Target, N-alpha-acetyltransferase 40 from Malassezia: MRIENQKGSESIDDIAIECARASELSVFLREEIYILLERNMRAMYEQNWSWDDSVKRSELEHPSSRFLLAILPRGKDTSVRRRTRHSGSDPCLIGFIMWRFEDYDALPDDPVSRPLENTMEVAYCYEMQINAAHRGRGIGSQLLQLLEAIAWRTHMRKVVLTVFKDNLNARKFYTKCKYVMDATSPSDDPDDPYRAVIMSKSNREQPALSS

Starting antibody Fv: VH: QVQLQQSDAELVKPGASVKISCKASGYRFRHNQIHWVKQKPEQGLEWIGYIILYDGETKYNEKFKGKATLTADKSSSTAYMQLNSLTSEDSAVYFCKMFPPDYWGQGTTLTVSS VL: DIVMTQSQKFMSTSLGNRVSVTCKASQNIRSNLAWFQQKPGQSPKTLIYSASNRLSGVPDRFTGSGSGTDFTLTINNVQSEDLAEYFCQQSYDSVVTFGGGTKLEIK

Backbone model:
């Protein structure tokens, strides 16, 4: 899916959204994803936990990792309607989501759980990152909405994610997107040693709870 | 509270193999790493490697490749370390450690004696 | 391999004093350093992660500082229960390495 500029002239707002498995990423794009992730999150990881380069790279390369990529073709000219790779331009990564489909705990007190269910299938959003220069343009919400559409079409029960307790901007963003604290989340209590919470959004066609 | 419970001390003969367990309790995280660390008396700590409980991915210190094999059972939240071809140099206390956040198991003493 | 050096193997102090345990990395590791306490006969216990962040439940008399190659664990107002060995760990490289440890004794 592409986010296209509706004007009569080409602009840098011509954002293309591409879906890929980890194995389908070019070496260039994989490195650009890591650089964006490191730029956006390294300080937060160092503040709360730690940053491990090899662990993060391994997560991006894992066979189960899937990506939604927001890309601008490099070398765009707003007066020219065609795109070309001849200019030596590499695509400009604007943002991405990395997710996996996973079995997740189905707790008895979770409104989404079915009777006697121990696990449910979810789309787990491992990372969502937007280039700082492009924030505030709705790109993040569009990527997340697309992940949700994919999740519901593939019969996932939830979209689930982890966010650091002190990442207030991300928490506000997810709350605005109708995410709530997941039943499995660690406490938001300051005395809780865990530095993160788990937020989720349920599939609208969720099963009825047993009474 | 996160807790890591390791299996009991082992006394084994040279040439044998041993399997040490590390059970995580007190929370449910599938993406956490279980690291293994060797400590001999009057010596420092040596990192053996880690395993990710959810997907079974491992990373090893090159010194321990062939000596140690890391596995996990994610349904029971238990990690295992098998040590092969034991010699007296393998006698040590072995710790498991969760990350993140860092929590240590109580240690398992391995004595290799004929 | 990143070598972690704790140049003082033993330190002696009195109750109430301030002590500093140092750790030097053989290359820049940014803030990817943790400090652990190991009391006699016990397993290690994490005190500081990310060079300067106390783990929940660790007394505020323990502070970590430094970045790059030089790191310090400072214990203010030393208490009798602080009798332990202290060691650092780096995780910047995919291969984790530890400092040799510093034993703190209380006179």
């Amino acid at each position: 899916m592409r986010i296209e500029n509706q004007k009569g002239s080409e602009s840098i707002d011509d954002i293309a959204i591409e879906c890929a498995r980890a194995s389908e990423l070019s070496v260039f794009l994989r490195e650009e994803i890591y650089i964006l992730l490191e730029r956006n999150m390294r300080a937060m990881y160092e503040q709360n936990w730690s940053w491990d380069d090899s662990v993060k790279r391994s997560e991006l390369e894992h066979p189960s990792s899937r990506f939604l990529l927001a890309i601008l073709p490099r070398g765009k000219d707003t007066s020219v309607r065609r795109r070309t790779r001849h200019s030596g331009s590499d695509p400009c990564l604007i943002g991405f989501i990395m997710w996996r489909f996973e079995d997740y705990d189905a707790l008895p007190d979770d409104p989404v759980s079915r009777p006697l269910e121990n696990t449910m299938e979810v789309a787990y959003c491992y990372e969502m990152q937007i280039n700082a220069a492009h924030r505030g343009r709705g790109i993040g919400s569009q990527l997340l909405q697309l992940l949700e559409a994919i999740a519901w079409r593939t019969h996932m029960r939830k979209v689930v994610l982890t966010v650091f307790k002190d990442n207030l901007n991300a928490r506000k963003f997810y709350t605005k997107c109708k995410y709530v604290m997941d039943a499995t989340s660690p406490s938001d209590d300051p005395d809780d040693p865990y530095r993160a919470v788990i937020m989720s959004k349920s599939n609208r066609e969720q099963p009825a709870l047993s009474s | 509270q996160v807790q890591l419970q390791q299996s009991d001390a082992e006394l084994v003969k040279p040439g044998a193999s041993v399997k040490i367990s590390c059970k995580a309790s007190g929370y449910r995280f599938r993406h956490n790493q279980i690291h293994w660390v060797k400590q001999k008396p009057e010596q420092g700590l040596e990192w053996i490697g880690y395993i990710i409980l959810y997907d079974g991915e491992t990373k090893y210190n090159e010194k321990f490749k062939g000596k140690a094999t890391l596995t996990a059972d994610k349904s029971s939240s238990t990690a295992y370390m098998q040590l092969n071809s034991l010699t007296s140099e393998d006698s040590a206390v072995y710790f498991c450690k969760m990350f993140p956040p860092d929590y240590w198991g109580q240690g398992t003493t391995l004595t290799v004696s004929s | 391999d990143i070598v972690m050096t704790q140049s003082q193997k033993f330190m002696s102090t009195s109750l109430g004093n301030r002590v500093s345990v140092t750790c030097k990395a053989s290359q820049n590791i940014r803030s990817n350093l943790a400090w652990f306490q190991q009391k006699p006969g016990q397993s290690p216990k994490t005190l500081i992660y990310s060079a300067s962040n106390r783990l929940s439940g660790v007394p505020d008399r323990f502070t970590g500082s430094g970045s790059g190659t030089d790191f310090t664990l400072t214990i203010n107002n030393v208490q009798s229960e602080d009798l332990a060995e202290y060691f650092c760990q780096q995780s910047y490289d995919s291969v984790v390495t530890f400092g040799g440890g510093t034993k703190l004794e209380i006179k």

The site spans a helix-and-loop stretch from R42 to H62, strands carrying R100 to Y104, Y124, Y126 and T162, and a mostly looped segment from T184 to I198. Antibody residues take the prefix H: (heavy) or L: (light), target residues take none, and numbering is sequential along each chain. All structures and binding outcomes here come from prediction, and none from experiment.

Design 1 is H:F29S/H:Q33Y/L:N32L. H:F29 rests against P186, Y194 and I198, H:Q33 has no regular partner, and L:N32 hydrogen-bonds to the W51 backbone. The variant is predicted to be a far worse binder than the starting design, which remains the running best. No reliable placement emerges. Stripping a ring from a hydrophobic patch and removing a hydrogen-bonding amide are both plausible causes.

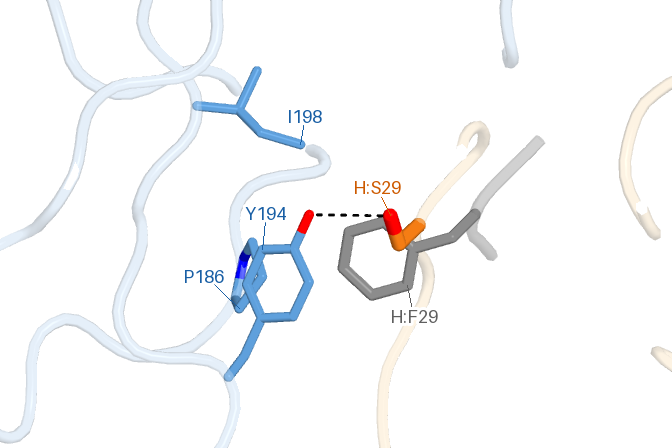
H:F29S beside P186, Y194 and I198, with the old side chain gray, the new one orange and target residues blue. Only one of the repeated predictions is pictured each time, with dashes for its possible hydrogen bonds; a bond that most other predictions lack is treated as absent in the text.

Design 2 is H:Y103H/L:R30L. H:Y103 grazes P193, while L:R30 lies against the like-charged R42. Introduce the pair and what you get is a steep decline in predicted binding, so both are dropped. The complex is too uncertain to yield contacts, and any relief of repulsion at R42 evidently fails to carry the pair.

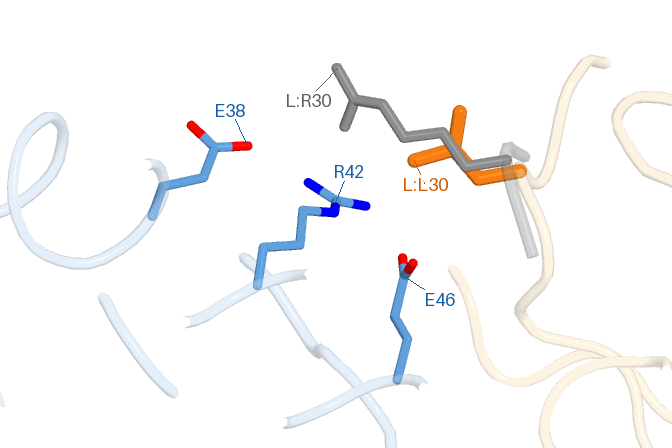
L:R30L with E38, R42 and E46.

Design 3 is H:H31R/L:L55F, in CDR-H1 and CDR-L2. Neither original residue touches the target consistently. Of the two, the running best and this variant, the better predicted binder is the variant, and both mutations carry forward. H:R31 forms a salt bridge with E59 and leans on Y126, despite the positive R100 nearby. L:F55 meets P193, a typical aromatic–proline pairing. Either newly engaged position could supply the gain.

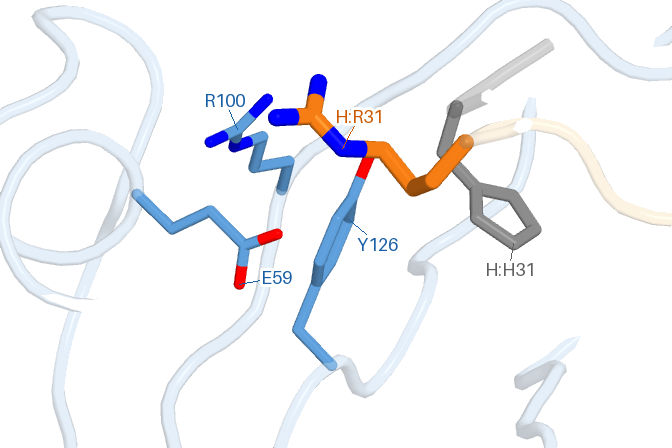
H:H31R with E59, R100 and Y126.

Design 4 is H:R28A/L:Y49K/L:S94D. H:R28 hydrogen-bonds to the T184 backbone and covers P186, framework residue L:Y49 lies along R195 and hydrogen-bonds to it, and L:S94 skims D52 and S54. Here is the call: predicted binding is sharply down, and the running best stands. All three replacements make only glancing contacts, though H:R31 gains a salt bridge with E127. The lost contacts probably matter, and lysine near R195 or aspartate near D52 may add repulsion.

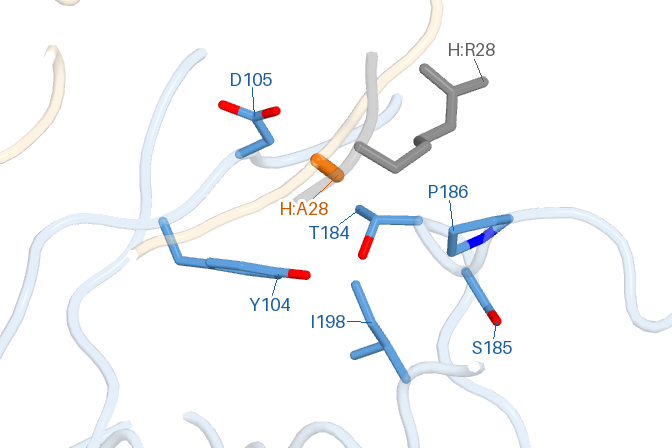
H:R28A with Y104, D105, T184, S185, P186 and I198.

Design 5 is H:R28Q/L:R30S/L:S50T. H:R28 holds T184 and P186, L:R30 in the running best forms a salt bridge with E46, and L:S50 hydrogen-bonds to the E46 and Q47 backbones. Together these mutations weaken predicted binding and are discarded. H:Q28 only brushes Y194, L:S30 loses contact, and L:T50 keeps only Q47. L:N32 also gives up a hydrogen bond to E46, so a looser hold on that glutamate is one likely cost.

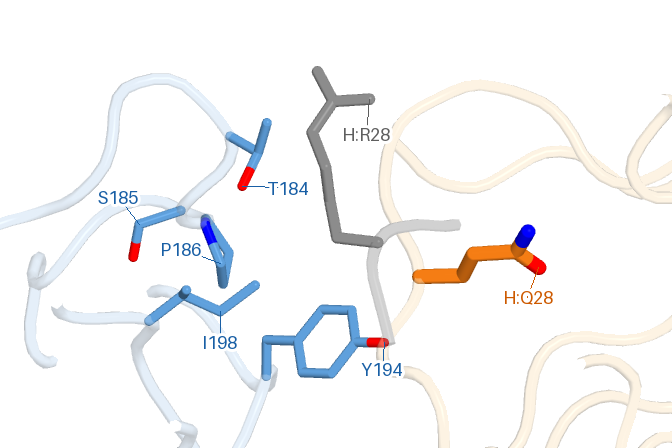
H:R28Q with T184, S185, P186, Y194 and I198.

Design 6 is H:R28K/H:N32L/L:F55W. The old residues contact T184 and P186 (H:R28), Y194 faintly (H:N32), and P193 (L:F55). Looking at this set, the predicted verdict is unfavorable, and it is not kept. H:K28 turns to a salt bridge with D105, and H:L32 finds no partner. L:W55 stays on P193, but H:P101 leaves it, and L:N32 leaves E46. The added charge pairing apparently does not repay these losses.

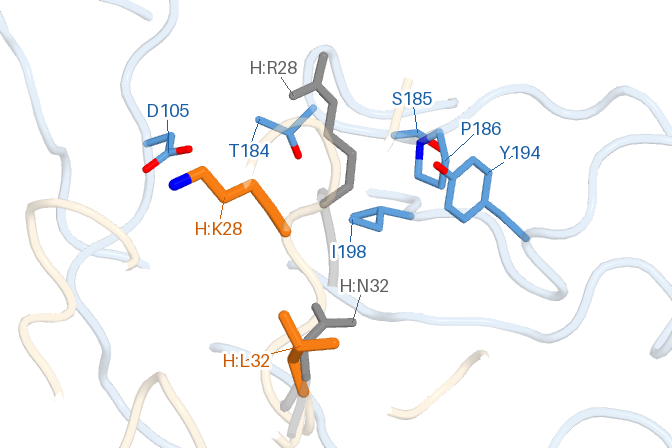
H:R28K and H:N32L with D105, T184, S185, P186, Y194 and I198.

Design 7 is H:R31I/H:Y103H/L:S56M. H:R31 engages E59 and Y126, H:Y103 and L:S56 both sit against P193, and L:S56 hydrogen-bonds to the D191 backbone. The variant is modelled as a far worse binder than the running best and is set aside. It has no trustworthy docked position. H:Y103H, shared with design 2, is a suspect but is never tested alone.

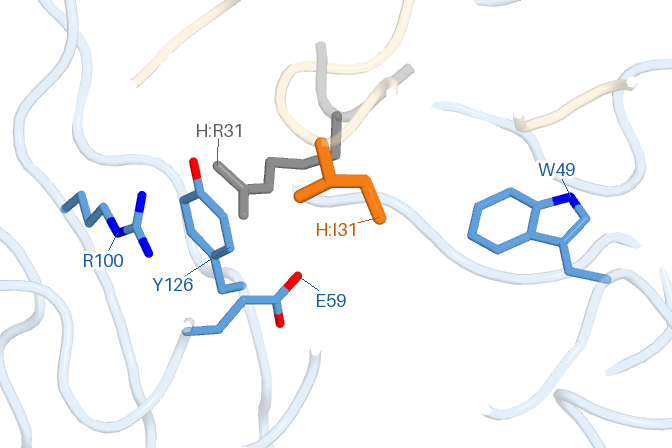
H:R31I with W49, E59, R100 and Y126.

Design 8 is L:V96Y, at a CDR-L3 valine with no lasting target contact. Introduce it and what you get is a large improvement in predicted binding, making this the running best. The tyrosine lies against D52 and hydrogen-bonds to it, while L:N32 regains the W51 backbone. The gain comes even as H:R31 loses its E59 salt bridge. Tyrosine probably supplies both the reach and the hydrogen-bond donor that valine lacks.

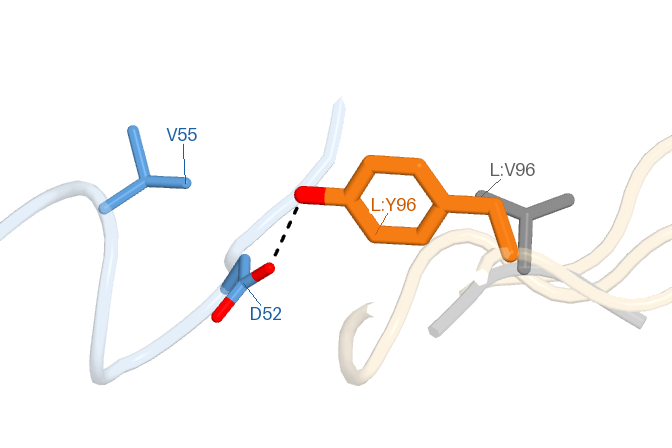
L:V96Y with D52 and V55.

Design 9 is H:R28L/H:Y54N/H:E57D. By now H:R28 only grazes T184. H:Y54 rests on E102 and hydrogen-bonds to the D103 backbone, and H:E57 skims H62. Between the running best and this variant, neither is clearly the better predicted binder, so nothing carries forward. H:L28 makes no regular contact, H:N54 hydrogen-bonds to E102 and Y126, and H:D57 stays marginal. This looks like an even trade, with little to lose at H:R28 in this pose.

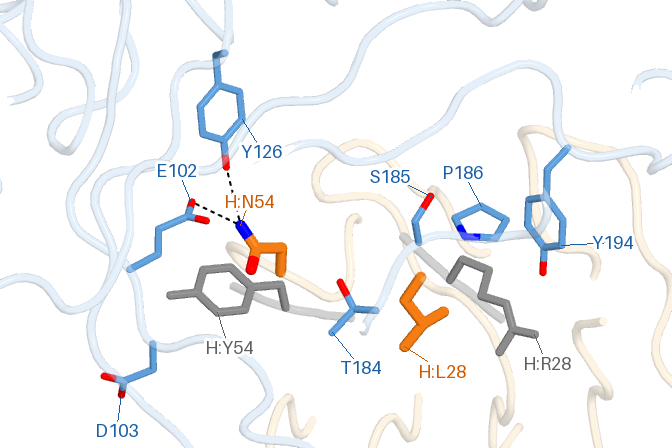
H:R28L and H:Y54N with E102, D103, Y126, T184, S185, P186 and Y194.

Design 10 is H:R30Q/H:Y54N/L:D93S. H:R30 forms a salt bridge with D105, H:Y54 contacts E102 and D103, and L:D93 sits near the like-charged D52. The call this time: predicted binding is up, and all three mutations join the running best. H:Q30 hydrogen-bonds to E102 and nestles among Y104, Y124 and Y126. H:N54 and L:S93 touch the target only lightly, and the backbones of H:V2 and H:G26 gain hydrogen bonds to Y194. The glutamine's fit and reduced repulsion at D52 are both credible explanations.

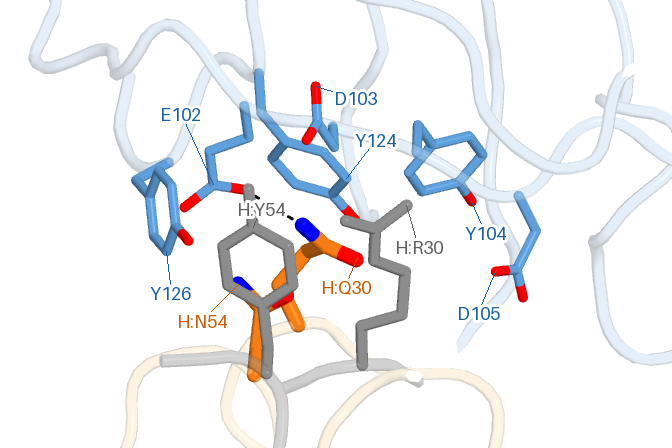
H:R30Q and H:Y54N with E102, D103, Y104, D105, Y124 and Y126.

Design 11 is H:F99W/H:P100L/H:Y103F, all in CDR-H3. H:F99 and H:P100 press against W49, and H:Y103 against P193. These mutations greatly weaken predicted binding and are left behind. H:W99 shifts to S50 and hydrogen-bonds there, H:L100 touches W49 and R195, and H:F103 keeps P193. Elsewhere, H:R28 leaves P186 and Y194, and H:V2 loses its hydrogen bond to Y194. Added bulk or the loss of proline's rigidity may displace the heavy chain.

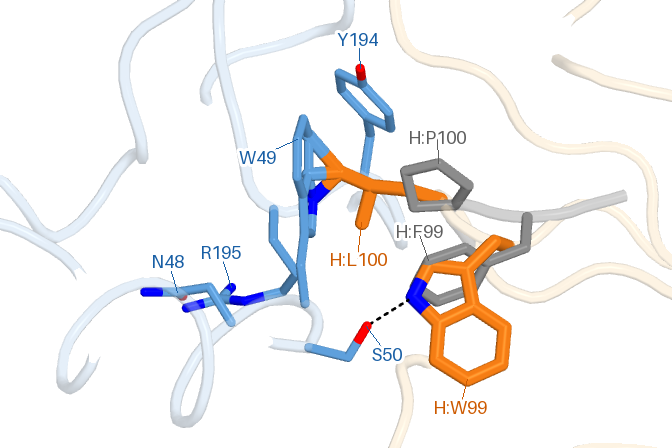
H:P100L and H:F99W with N48, W49, S50, Y194 and R195.

Design 12 is L:N53E, at a CDR-L2 asparagine that hydrogen-bonds to the Q47 backbone. Looking at this mutation, the predicted verdict is neutral, and the running best is unchanged. The glutamate still hydrogen-bonds to Q47, while H:Y103 slips off P193. One polar contact seems to substitute for another, with no net benefit from the charge.

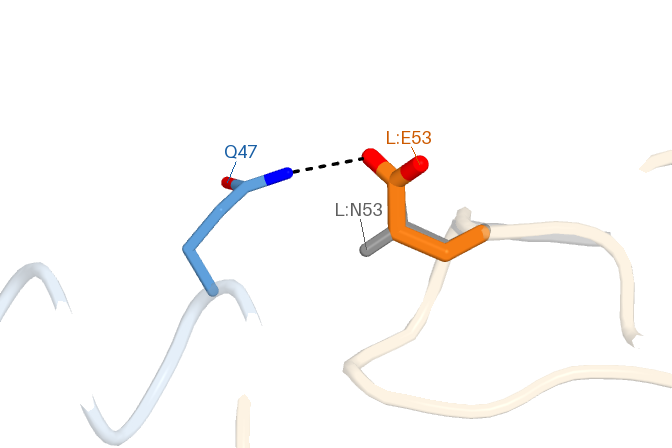
L:N53E with Q47.

Design 13 is H:R31F. The arginine lies against Y126 and forms a salt bridge with E59, close to R100. The variant is predicted to be about as good a binder as the running best and is not adopted. The phenylalanine settles against W49 and T162 instead. Hydrophobic contact and relief from R100 may offset the lost salt bridge, so a positive charge appears optional here.

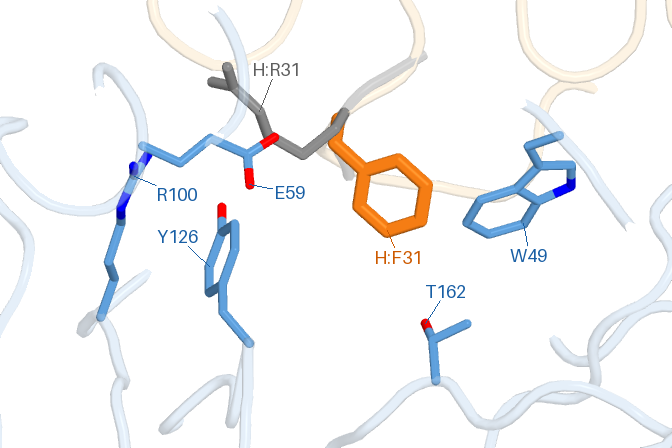
H:R31F with W49, E59, R100, Y126 and T162.

Design 14 is H:F99Y, adding a hydroxyl to a ring that rests on W49. Introduce it and what you get is no real shift in predicted binding, so phenylalanine stays. The tyrosine keeps W49 and hydrogen-bonds to the backbone and side chain of S50. These bonds may merely repay the cost of taking the hydroxyl out of water.

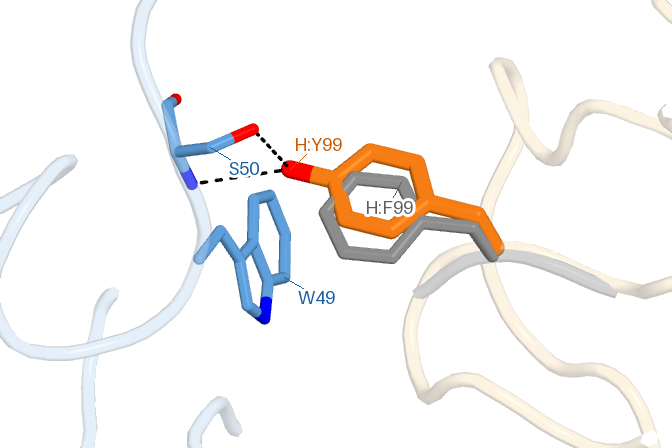
H:F99Y with W49 and S50.

The overall best is design 10, carrying H:R30Q/H:H31R/H:Y54N/L:L55F/L:D93S/L:V96Y. Its interface is confidently modelled, and it is predicted to bind far better than the start.

Final sequence: VH: QVQLQQSDAELVKPGASVKISCKASGYRFQRNQIHWVKQKPEQGLEWIGYIILNDGETKYNEKFKGKATLTADKSSSTAYMQLNSLTSEDSAVYFCKMFPPDYWGQGTTLTVSS VL: DIVMTQSQKFMSTSLGNRVSVTCKASQNIRSNLAWFQQKPGQSPKTLIYSASNRFSGVPDRFTGSGSGTDFTLTINNVQSEDLAEYFCQQSYSSVYTFGGGTKLEIK

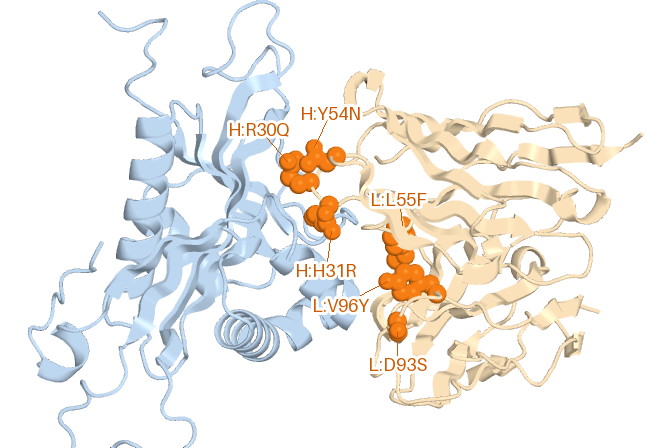
The whole final complex, with the target pale blue, the binder pale orange and side chains that differ from the start as orange spheres.

The predictions favor rings against this target's aromatic and proline surfaces: H:F29 among W49, P186, Y194 and I198, phenylalanine or tyrosine at H:99 beside H:P100 on W49, and H:P101, H:Y103 and L:F55 around P193. They favor hydrogen-bonding partners for its acidic residues. The clearest case is L:Y96 at D52, the only gain traced to a single mutation, with neutral L:S93 nearby. H:Q30 serves E102, and L:R30 and L:N32 serve E46. The best design also keeps L:Y49 on R195, H:R28 on T184 and P186, and small serines at L:50 and L:56 for backbone hydrogen bonds. There is latitude at H:31 (arginine or phenylalanine) and L:53 (asparagine or glutamate).

The predictions disfavor combinations that shrink H:F29, put histidine at H:103, enlarge H:99 and H:100 together, loosen the hold on E46, or place like charges by D52 and R195. These warnings all come from grouped mutations, so the blame on any one is an inference. An extra hydrogen bond or salt bridge does not by itself assure better predicted binding.